Engineer: A valine on one strand of our target, a C-type lysozyme inhibitor domain-containing protein from Rubrivivax, meets three aromatic residues of a nanobody.

The target sequence is: MKRLVFFAPVAATACAAPTVDEIHALFACDDGRTLDVVFVPERELARLAWDGDTLELPQQRTGSGYAYSNGRVGLRGKGTELQLEIGRRVPVDCREVRRKPLAER

The starting nanobody, numbered sequentially rather than by an antibody scheme, is: EVQLVESGGGLVQTGGSLRLSCTASGSISSFLFMGWYRQVPGTQYELVAGIFSNGEILYEDSVKGRFTISRDNAKNTLYLQMNSLKPEDTGMYYCAGLRKNSTEPSWGQGTQVTVSS

This is the structural model for those sequences.
């Protein structure tokens, strides 16, 4: 049985390796929504498309995986799994369907 | 649990067309997302085209305008119409579907697409 790994490689090149400034990831969530997220590691933030706008979510400390939050909306993830946290609502489970570094080789 | 079976691959010349089909053993109307992925030789899998449960459609930039994804819920089938094929479209094409509360997508076994010069 074949398993697809959604692990997009960080751009690796020889001399002036192109920086992977942003990682674009799309998720399908259990409540039927889609999440359009851009991770920006150099700035320790994630941008989330939200109701026609963009939320900036600062990185939070975590033991494993990643966490981003502005205090009201949060993303907590590990591997291809992500939980969307909105206020005190029950977190929504989401799965990555696409990951693309924005710097192409 | 749900089985996905691809068909429609083959050898075609540059500029040609192919239509891929992915038939599910169960209802596809409950998938949160279904998509076509391809493995470009020597690289990881990339999403070629996908369709979300809300009807939103996604295409990889390199195939926009040439490929069309669609589905027929009554036939439990996902399609990929591939036009104006180029040698760089050569690869193994996989159908995948993500159901609610699944930790991993369901995958087909793949169908080979070869585009000759």
């Amino acid at each position: 049985m074949k398993r697809l790994v959604f692990f997009a490689p960080v751009a690796a090149t020889a001399c002036a390796a192109p920086t992977v400034d942003e990682i674009h990831a799309l998720f399908a969530c259990d409540d039927g929504r889609t999440l359009d997220v851009v991770f920006v590691p150099e700035r320790e933030l994630a941008r989330l498309a939200w109701d026609g706008d963009t939320l900036e979510l600062p990185q939070q400390r975590t033991g494993s995986g990643y966490a981003y939050s502005n205090g009201r909306v949060g993303l907590r993830g590990k591997g291809t799994e992500l939980q969307l946290e909105i206020g005190r609502r029950v977190p929504v489970d989401c799965r990555e369907v696409r990951r693309k570094p924005l710097a192409e080789r | 649990e749900v089985q996905l079976v691809e068909s429609g691959g083959g050898l075609v010349q540059t500029g040609g067309s192919l239509r891929l089909s992915c038939t599910a053993s169960g209802s596809i109307s409950s998938f949160l997302f279904m998509g076509w992925y391809r493995q470009v030789p020597g690289t990881q899998y990339e999403l070629v085209a996908g369709i979300f449960s809300n009807g939103e459609i996604l295409y990889e930039d390199s195939v926009k305008g040439r490929f069309t994804i669609s589905r027929d819920n009554a036939k439990n089938t996902l399609y990929l119409q591939m036009n104006s094929l180029k040698p760089e479209d050569t690869g193994m094409y996989y159908c995948a579907g993500l159901r609610k509360n699944s930790t991993e997508p369901s995958w087909g076994q793949g169908t080979q697409v070869t585009v000759s010069s």

Analyst: That is target V97. Binder F33 and F52 rest against it, and binder Y37 hydrogen-bonds to its backbone. Every structure and outcome here is a computational prediction, judged at the interface rather than measured.

Engineer: Take E56K with E104P. In the binder, CDR2's E56 grazes target T34, and CDR3's E104 forms a salt bridge with target R3.

Analyst: The design ranks far lower, with no reliable pose, so the start remains the baseline. Either the charge reversal or the proline could be responsible.

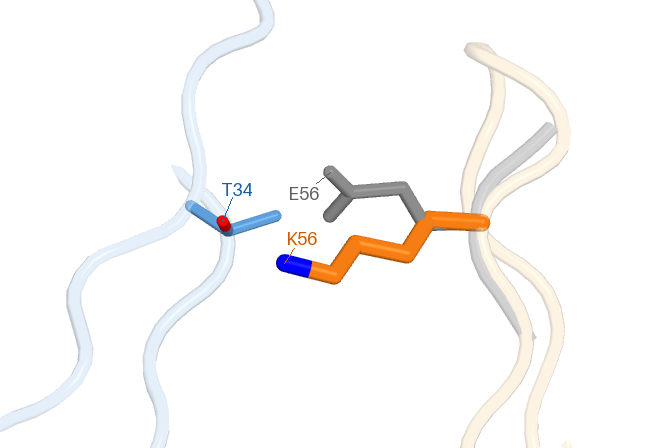
E56K near target T34, overlaid on the earlier pose, with the old side chain gray, the new orange and target residues blue. Throughout, dashed lines are the polar contacts of just the one model drawn; the text follows the consensus of the predictions, so the two can differ.

Engineer: And E104P with S102A? Binder S102 makes a backbone hydrogen bond to target R95.

Analyst: This ranks higher and becomes the baseline. A102 brushes target D30 and R95, while P104 has no lasting contact. The salt bridge appears dispensable, which casts suspicion on E56K earlier.

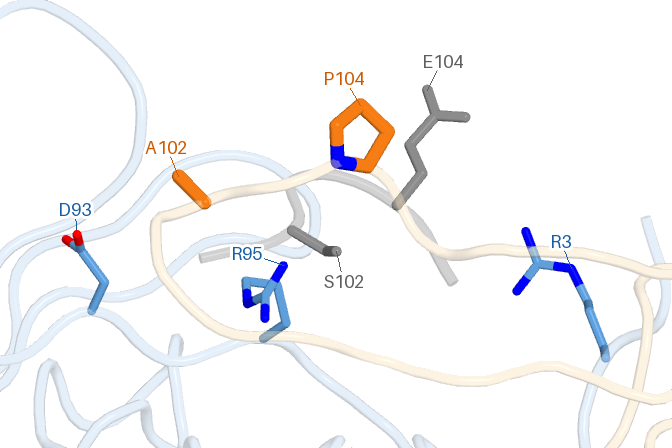
S102A and E104P with target R3, D93 and R95.

Engineer: What about F33P and T103V? CDR1's F33 lies against target V97, and T103 has a backbone hydrogen bond to target R95.

Analyst: By the model, it is far less likely to bind. No dependable pose emerges, perhaps because the aromatic ring is gone, though the two effects cannot be separated.

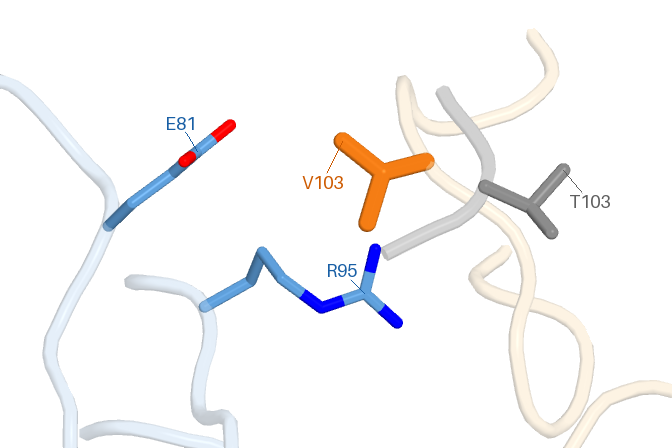
T103V overlaid on the earlier pose, with target E81 and R95.

Engineer: L32W with F52L? CDR1's L32 contacts target C29 and D30, and CDR2's F52 covers target A28, T34 and V97.

Analyst: The pair is expected to reduce affinity. W32 meets target D30, C94 and R95, and L52 meets target G32 and T34. The pose shifts and binder K100 and N101 lose target D30, a plausible cost of reshaping both side chains.

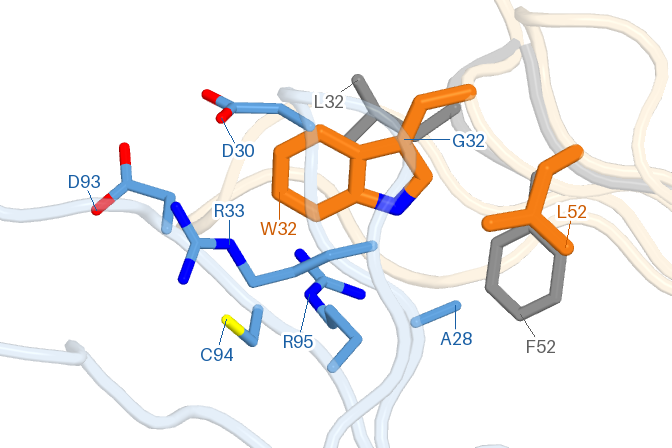
F52L and L32W near target A28, D30, G32 and R95, with the old binder overlaid on the new pose.

Engineer: Suppose that leucine changes through L32P, alongside R99W. Binder R99 makes a backbone hydrogen bond to target R95.

Analyst: The ranking is about level, and the baseline stays. P32 only skims target A28, C29 and D30, and W99 skims target D30 and R95. New contacts may compensate: binder Q44 hydrogen-bonds to the backbone of target A103, and binder F52 reaches target L26.

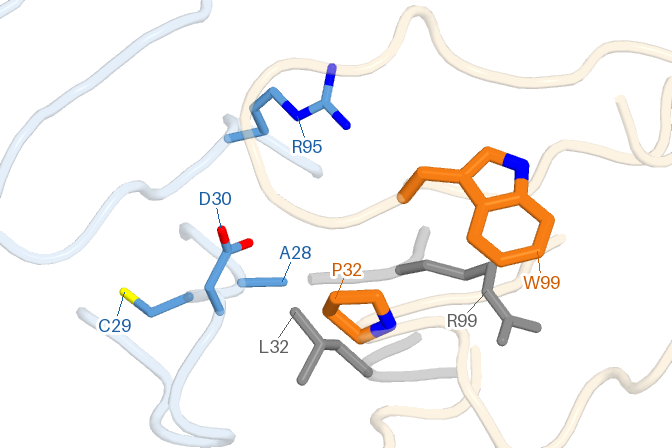
L32P and R99W with target A28, C29, D30 and R95.

Engineer: How about F33N and L98D? F33 sits on target V97, and binder L98 lightly touches target A28, R95 and V97.

Analyst: That design ranks far lower and cannot be placed confidently. Polar side chains probably suit this nonpolar patch poorly.

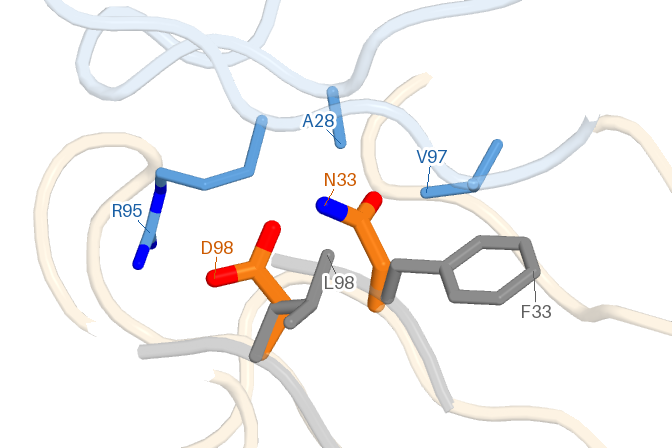
L98D and F33N overlaid on the earlier pose, with target A28, R95 and V97.

Engineer: Y59E with T103W? Binder Y59 grazes target R98, and T103 has its backbone bond to target R95.

Analyst: Binding is far less likely, by the model, and the pose is uncertain. Added charge or bulk might interfere, but the contacts don't settle it.

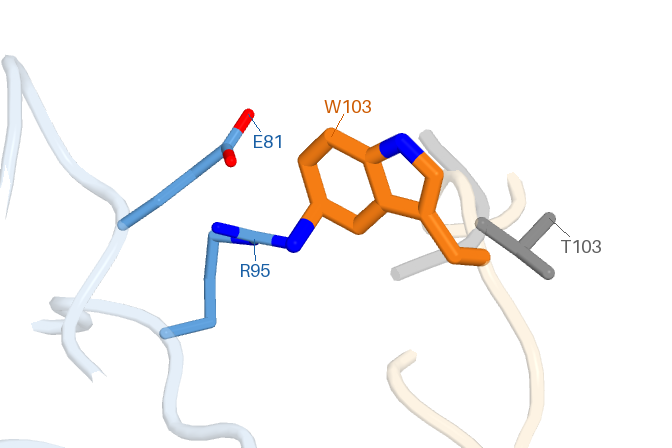
T103W with target E81 and R95.

Engineer: What does F52E do alone, replacing the ring over target A28, T34 and V97?

Analyst: It is expected to reduce affinity sharply, and no reliable pose remains. Burying a carboxylate on that largely nonpolar surface would likely cost hydration with little in return.

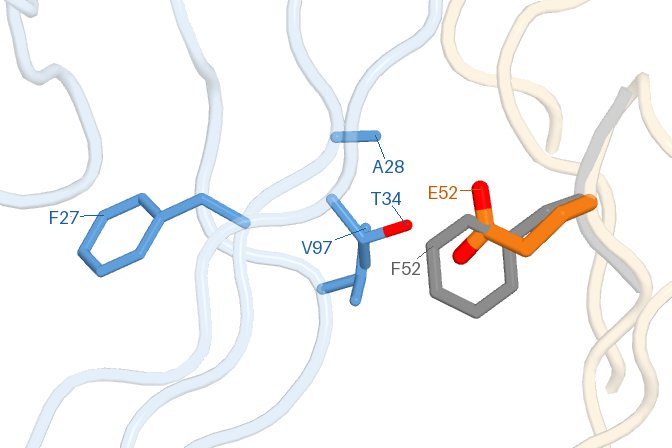
F52E overlaid on the earlier pose, with target F27, A28, T34 and V97.

Engineer: And F52Y there, with L58V? Binder L58 leans on target L26 and R98.

Analyst: This ranks far lower, without a convincing pose. The tyrosine hydroxyl may lack room or a partner, though this design alone cannot clear the valine.

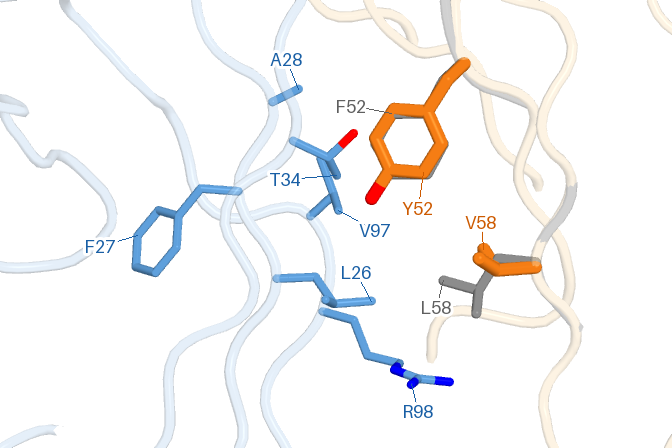
F52Y and L58V overlaid on the earlier pose, near target L26, A28, T34, V97 and R98.

Engineer: What about L32A, trimming the side chain against target C29 and D30?

Analyst: It ranks lower. A32 scarcely reaches target A28 and C29. Binder F33 picks up target A28 and binder F52 picks up target L26, apparently too little to replace the leucine's packing.

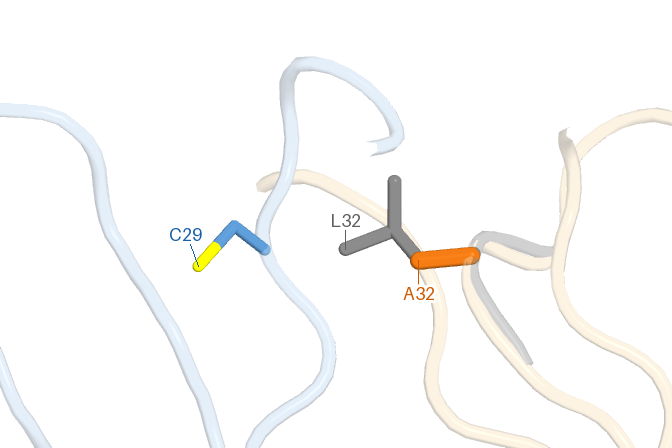
L32A beside target C29, with the old binder overlaid on the new pose.

Engineer: And N101G? This CDR3 asparagine hydrogen-bonds through its backbone to target D30.

Analyst: The substitution is expected to enhance affinity and joins the baseline. G101 keeps the bond, and binder E46 gains contact with target L102. Glycine may let the loop turn with less strain.

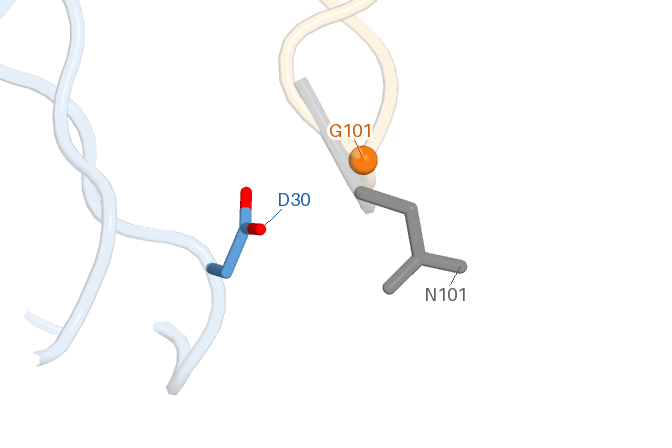
N101G with target D30.

Engineer: L32E with A102P? Binder L32 now rests on target D30, and A102 brushes target R95.

Analyst: The model finds this far less likely to bind and gives no trustworthy pose. Glutamate could repel target D30, or proline could distort CDR3.

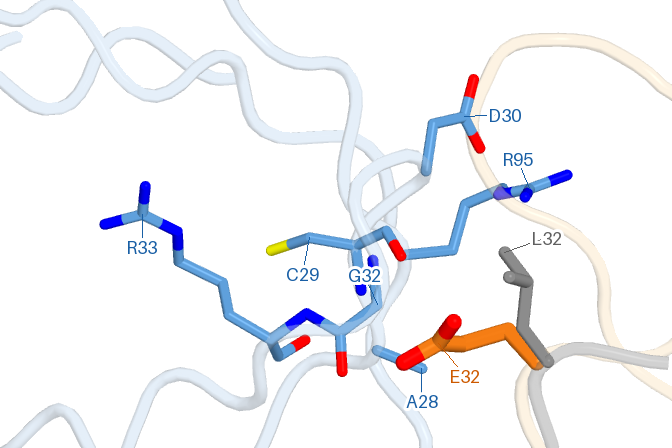
L32E overlaid on the earlier pose, near target C29, D30, G32 and R95.

Engineer: How does S53I fare? That CDR2 serine has no consistent target contact.

Analyst: Predicted affinity is essentially unchanged, so the baseline keeps serine. I53 meets target G32 and binder L32 regains target C29, but these additions seem insufficient.

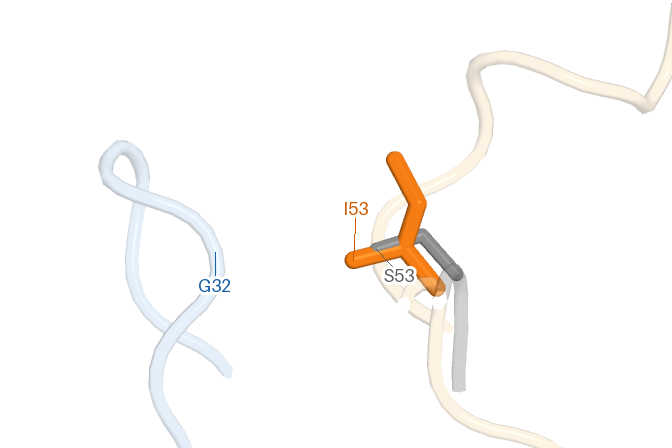
S53I with target G32.

Engineer: L58M with K100Y? Binder L58 contacts target L26, and binder K100 lies against target D30.

Analyst: The design ranks far lower and has no dependable placement. Losing a positive charge beside the aspartate may matter, although methionine could contribute.

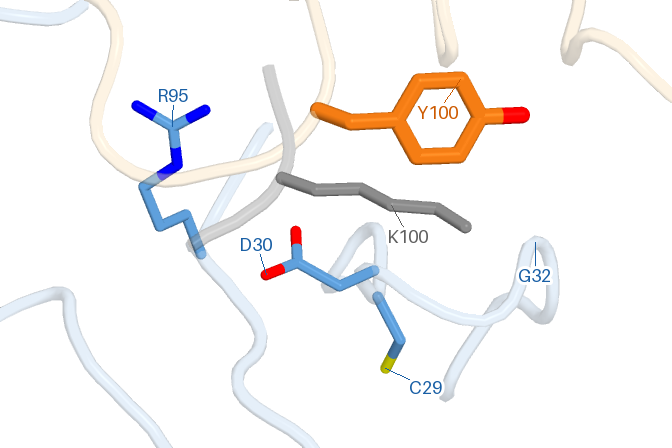
K100Y with target C29, D30, G32 and R95.

Engineer: What about P104E and P105L? Neither binder proline touches the target steadily.

Analyst: Together they are expected to reduce affinity. E104 just grazes target R95, and L105 finds no stable partner. The prolines may help indirectly by restricting the shape of CDR3.

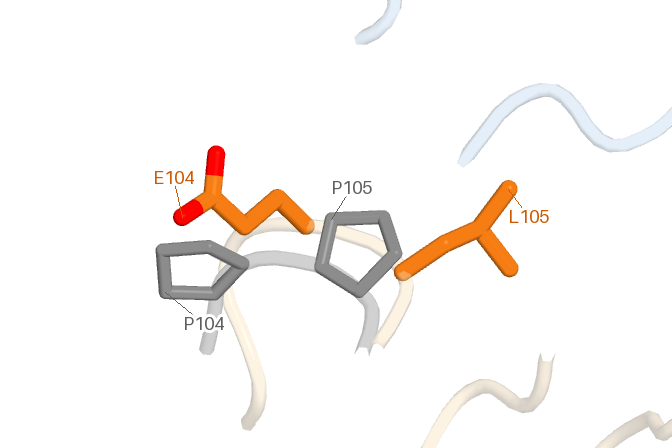
P104E and P105L, with no target residue close enough to draw.

Engineer: And F33L by itself, at the contact with target V97?

Analyst: It ranks far lower. L33 still sits against that valine, so the contacts alone don't explain the drop. The flat ring may fill the space or support neighboring loops better than leucine.

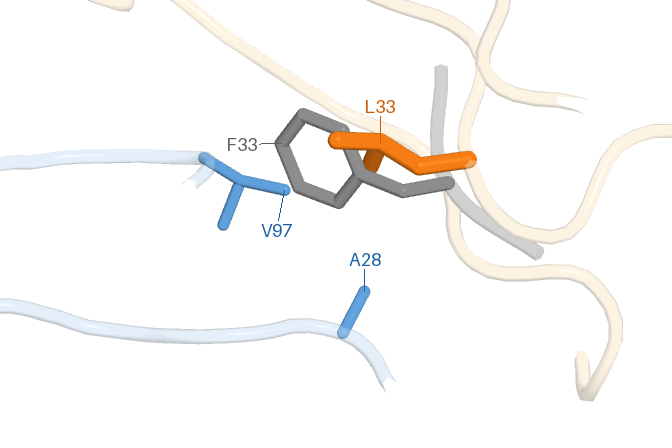
F33L with target A28 and V97.

Engineer: Suppose S53I comes with L58V. Binder S53 lacks a steady partner, and L58 rests on target L26.

Analyst: This is more likely to bind, by the model, and becomes the baseline. I53 meets target G32, and V58 keeps target L26. Binder L32 regains target C29 and G101 adds a backbone bond to target R95, while binder Q44 leaves target A103. Since S53I alone is neutral, the shorter valine seems to help, at least in its company. That also points toward F52Y in the earlier pairing with L58V.

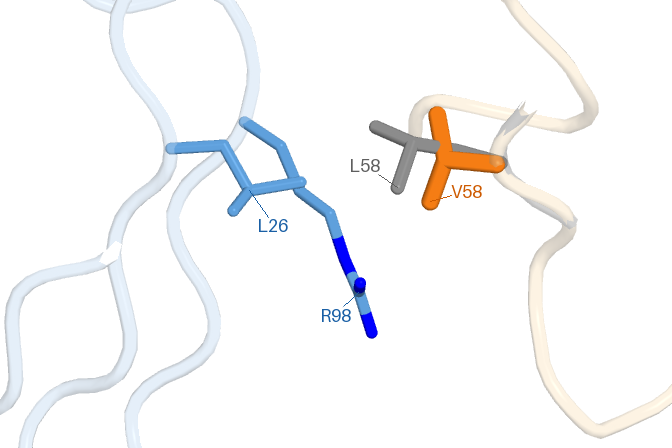
L58V near target L26 and R98, with the old binder overlaid on the new pose.

Engineer: L32I with F52P? L32 contacts target C29 and D30, and F52 still spans target A28, T34 and V97.

Analyst: It ranks lower. The pose moves, bringing binder N54 onto target G32. I32 only skims target C29, D30 and G32, and P52 retains just target T34. Thinner packing at either position is the likely cost.

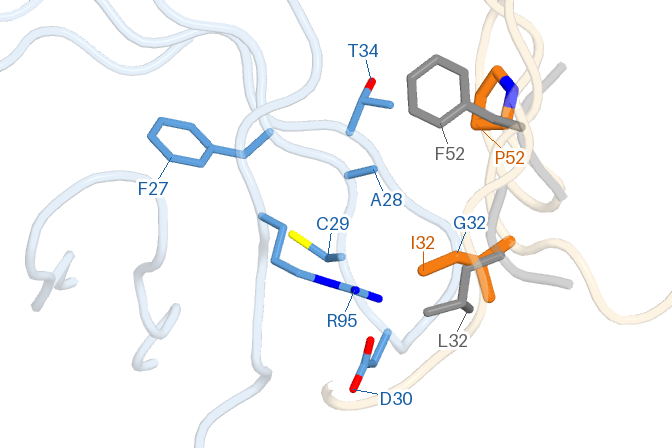
F52P and L32I near target A28, C29, D30, G32 and T34.

Engineer: And F52E at that same ring, with E56Y? Binder E56 now hydrogen-bonds to target T34.

Analyst: A large reduction in affinity is expected, and the pose is unresolved. F52E does this alone in an earlier baseline, so little can be inferred about E56Y.

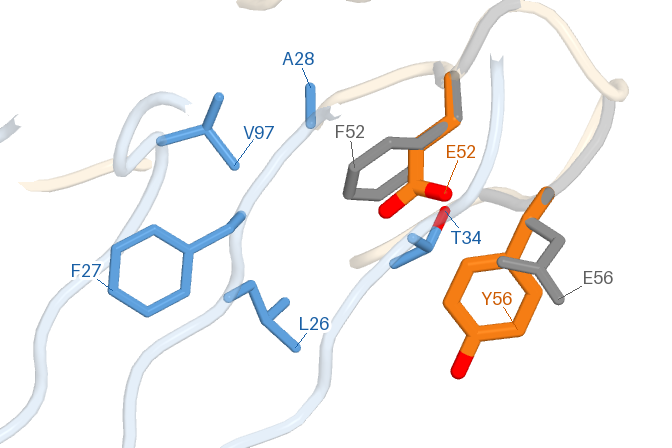
F52E and E56Y overlaid on the earlier pose, near target L26, A28, T34 and V97.

Engineer: Which design ranks highest overall?

Analyst: The one carrying S53I, L58V, N101G, S102A and E104P. It ranks far higher than the start, with a confidently predicted interface.

Its sequence is: EVQLVESGGGLVQTGGSLRLSCTASGSISSFLFMGWYRQVPGTQYELVAGIFINGEIVYEDSVKGRFTISRDNAKNTLYLQMNSLKPEDTGMYYCAGLRKGATPPSWGQGTQVTVSS

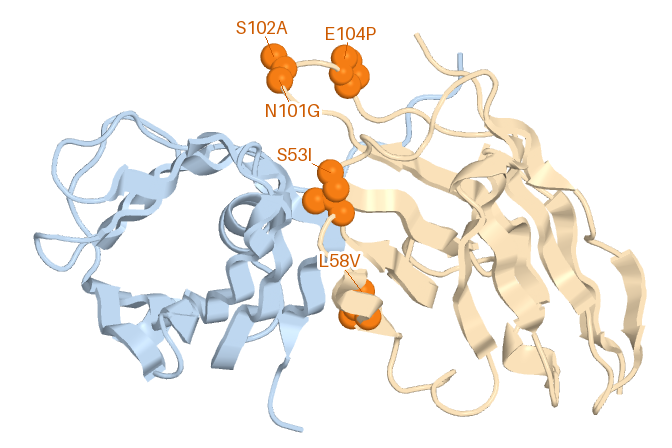
The whole final complex, with the target pale blue, the binder pale orange and side chains changed from the start as orange spheres.

Engineer: So what does this target want from a binder?

Analyst: The predictions favor phenylalanines at binder 33 and 52, together covering target V97, A28 and T34. Around them, they favor aliphatic side chains: leucine at 32 against target C29 and D30, and isoleucine at 53 paired with valine at 58, against target G32 and L26 respectively.

CDR3 holds target D30 and R95 largely through backbone hydrogen bonds. Glycine at 101 suits it, as does alanine at 102 combined with prolines at 104 and 105. The favored design also keeps binder K100 beside target D30, binder E56 bonded to target T34, and binder T103 bonded to target R95. In the framework, Y37 bonds to target V97, L47 rests on target R98, and E60 and D61 form salt bridges with target K100, though no substitution tests these four.

The predictions argue most clearly against replacing either phenylalanine, especially with a charge at 52, and against trimming binder 32 to alanine. Lysine at 56 and acids at 32 or 98 also look risky, but that evidence comes only from paired substitutions.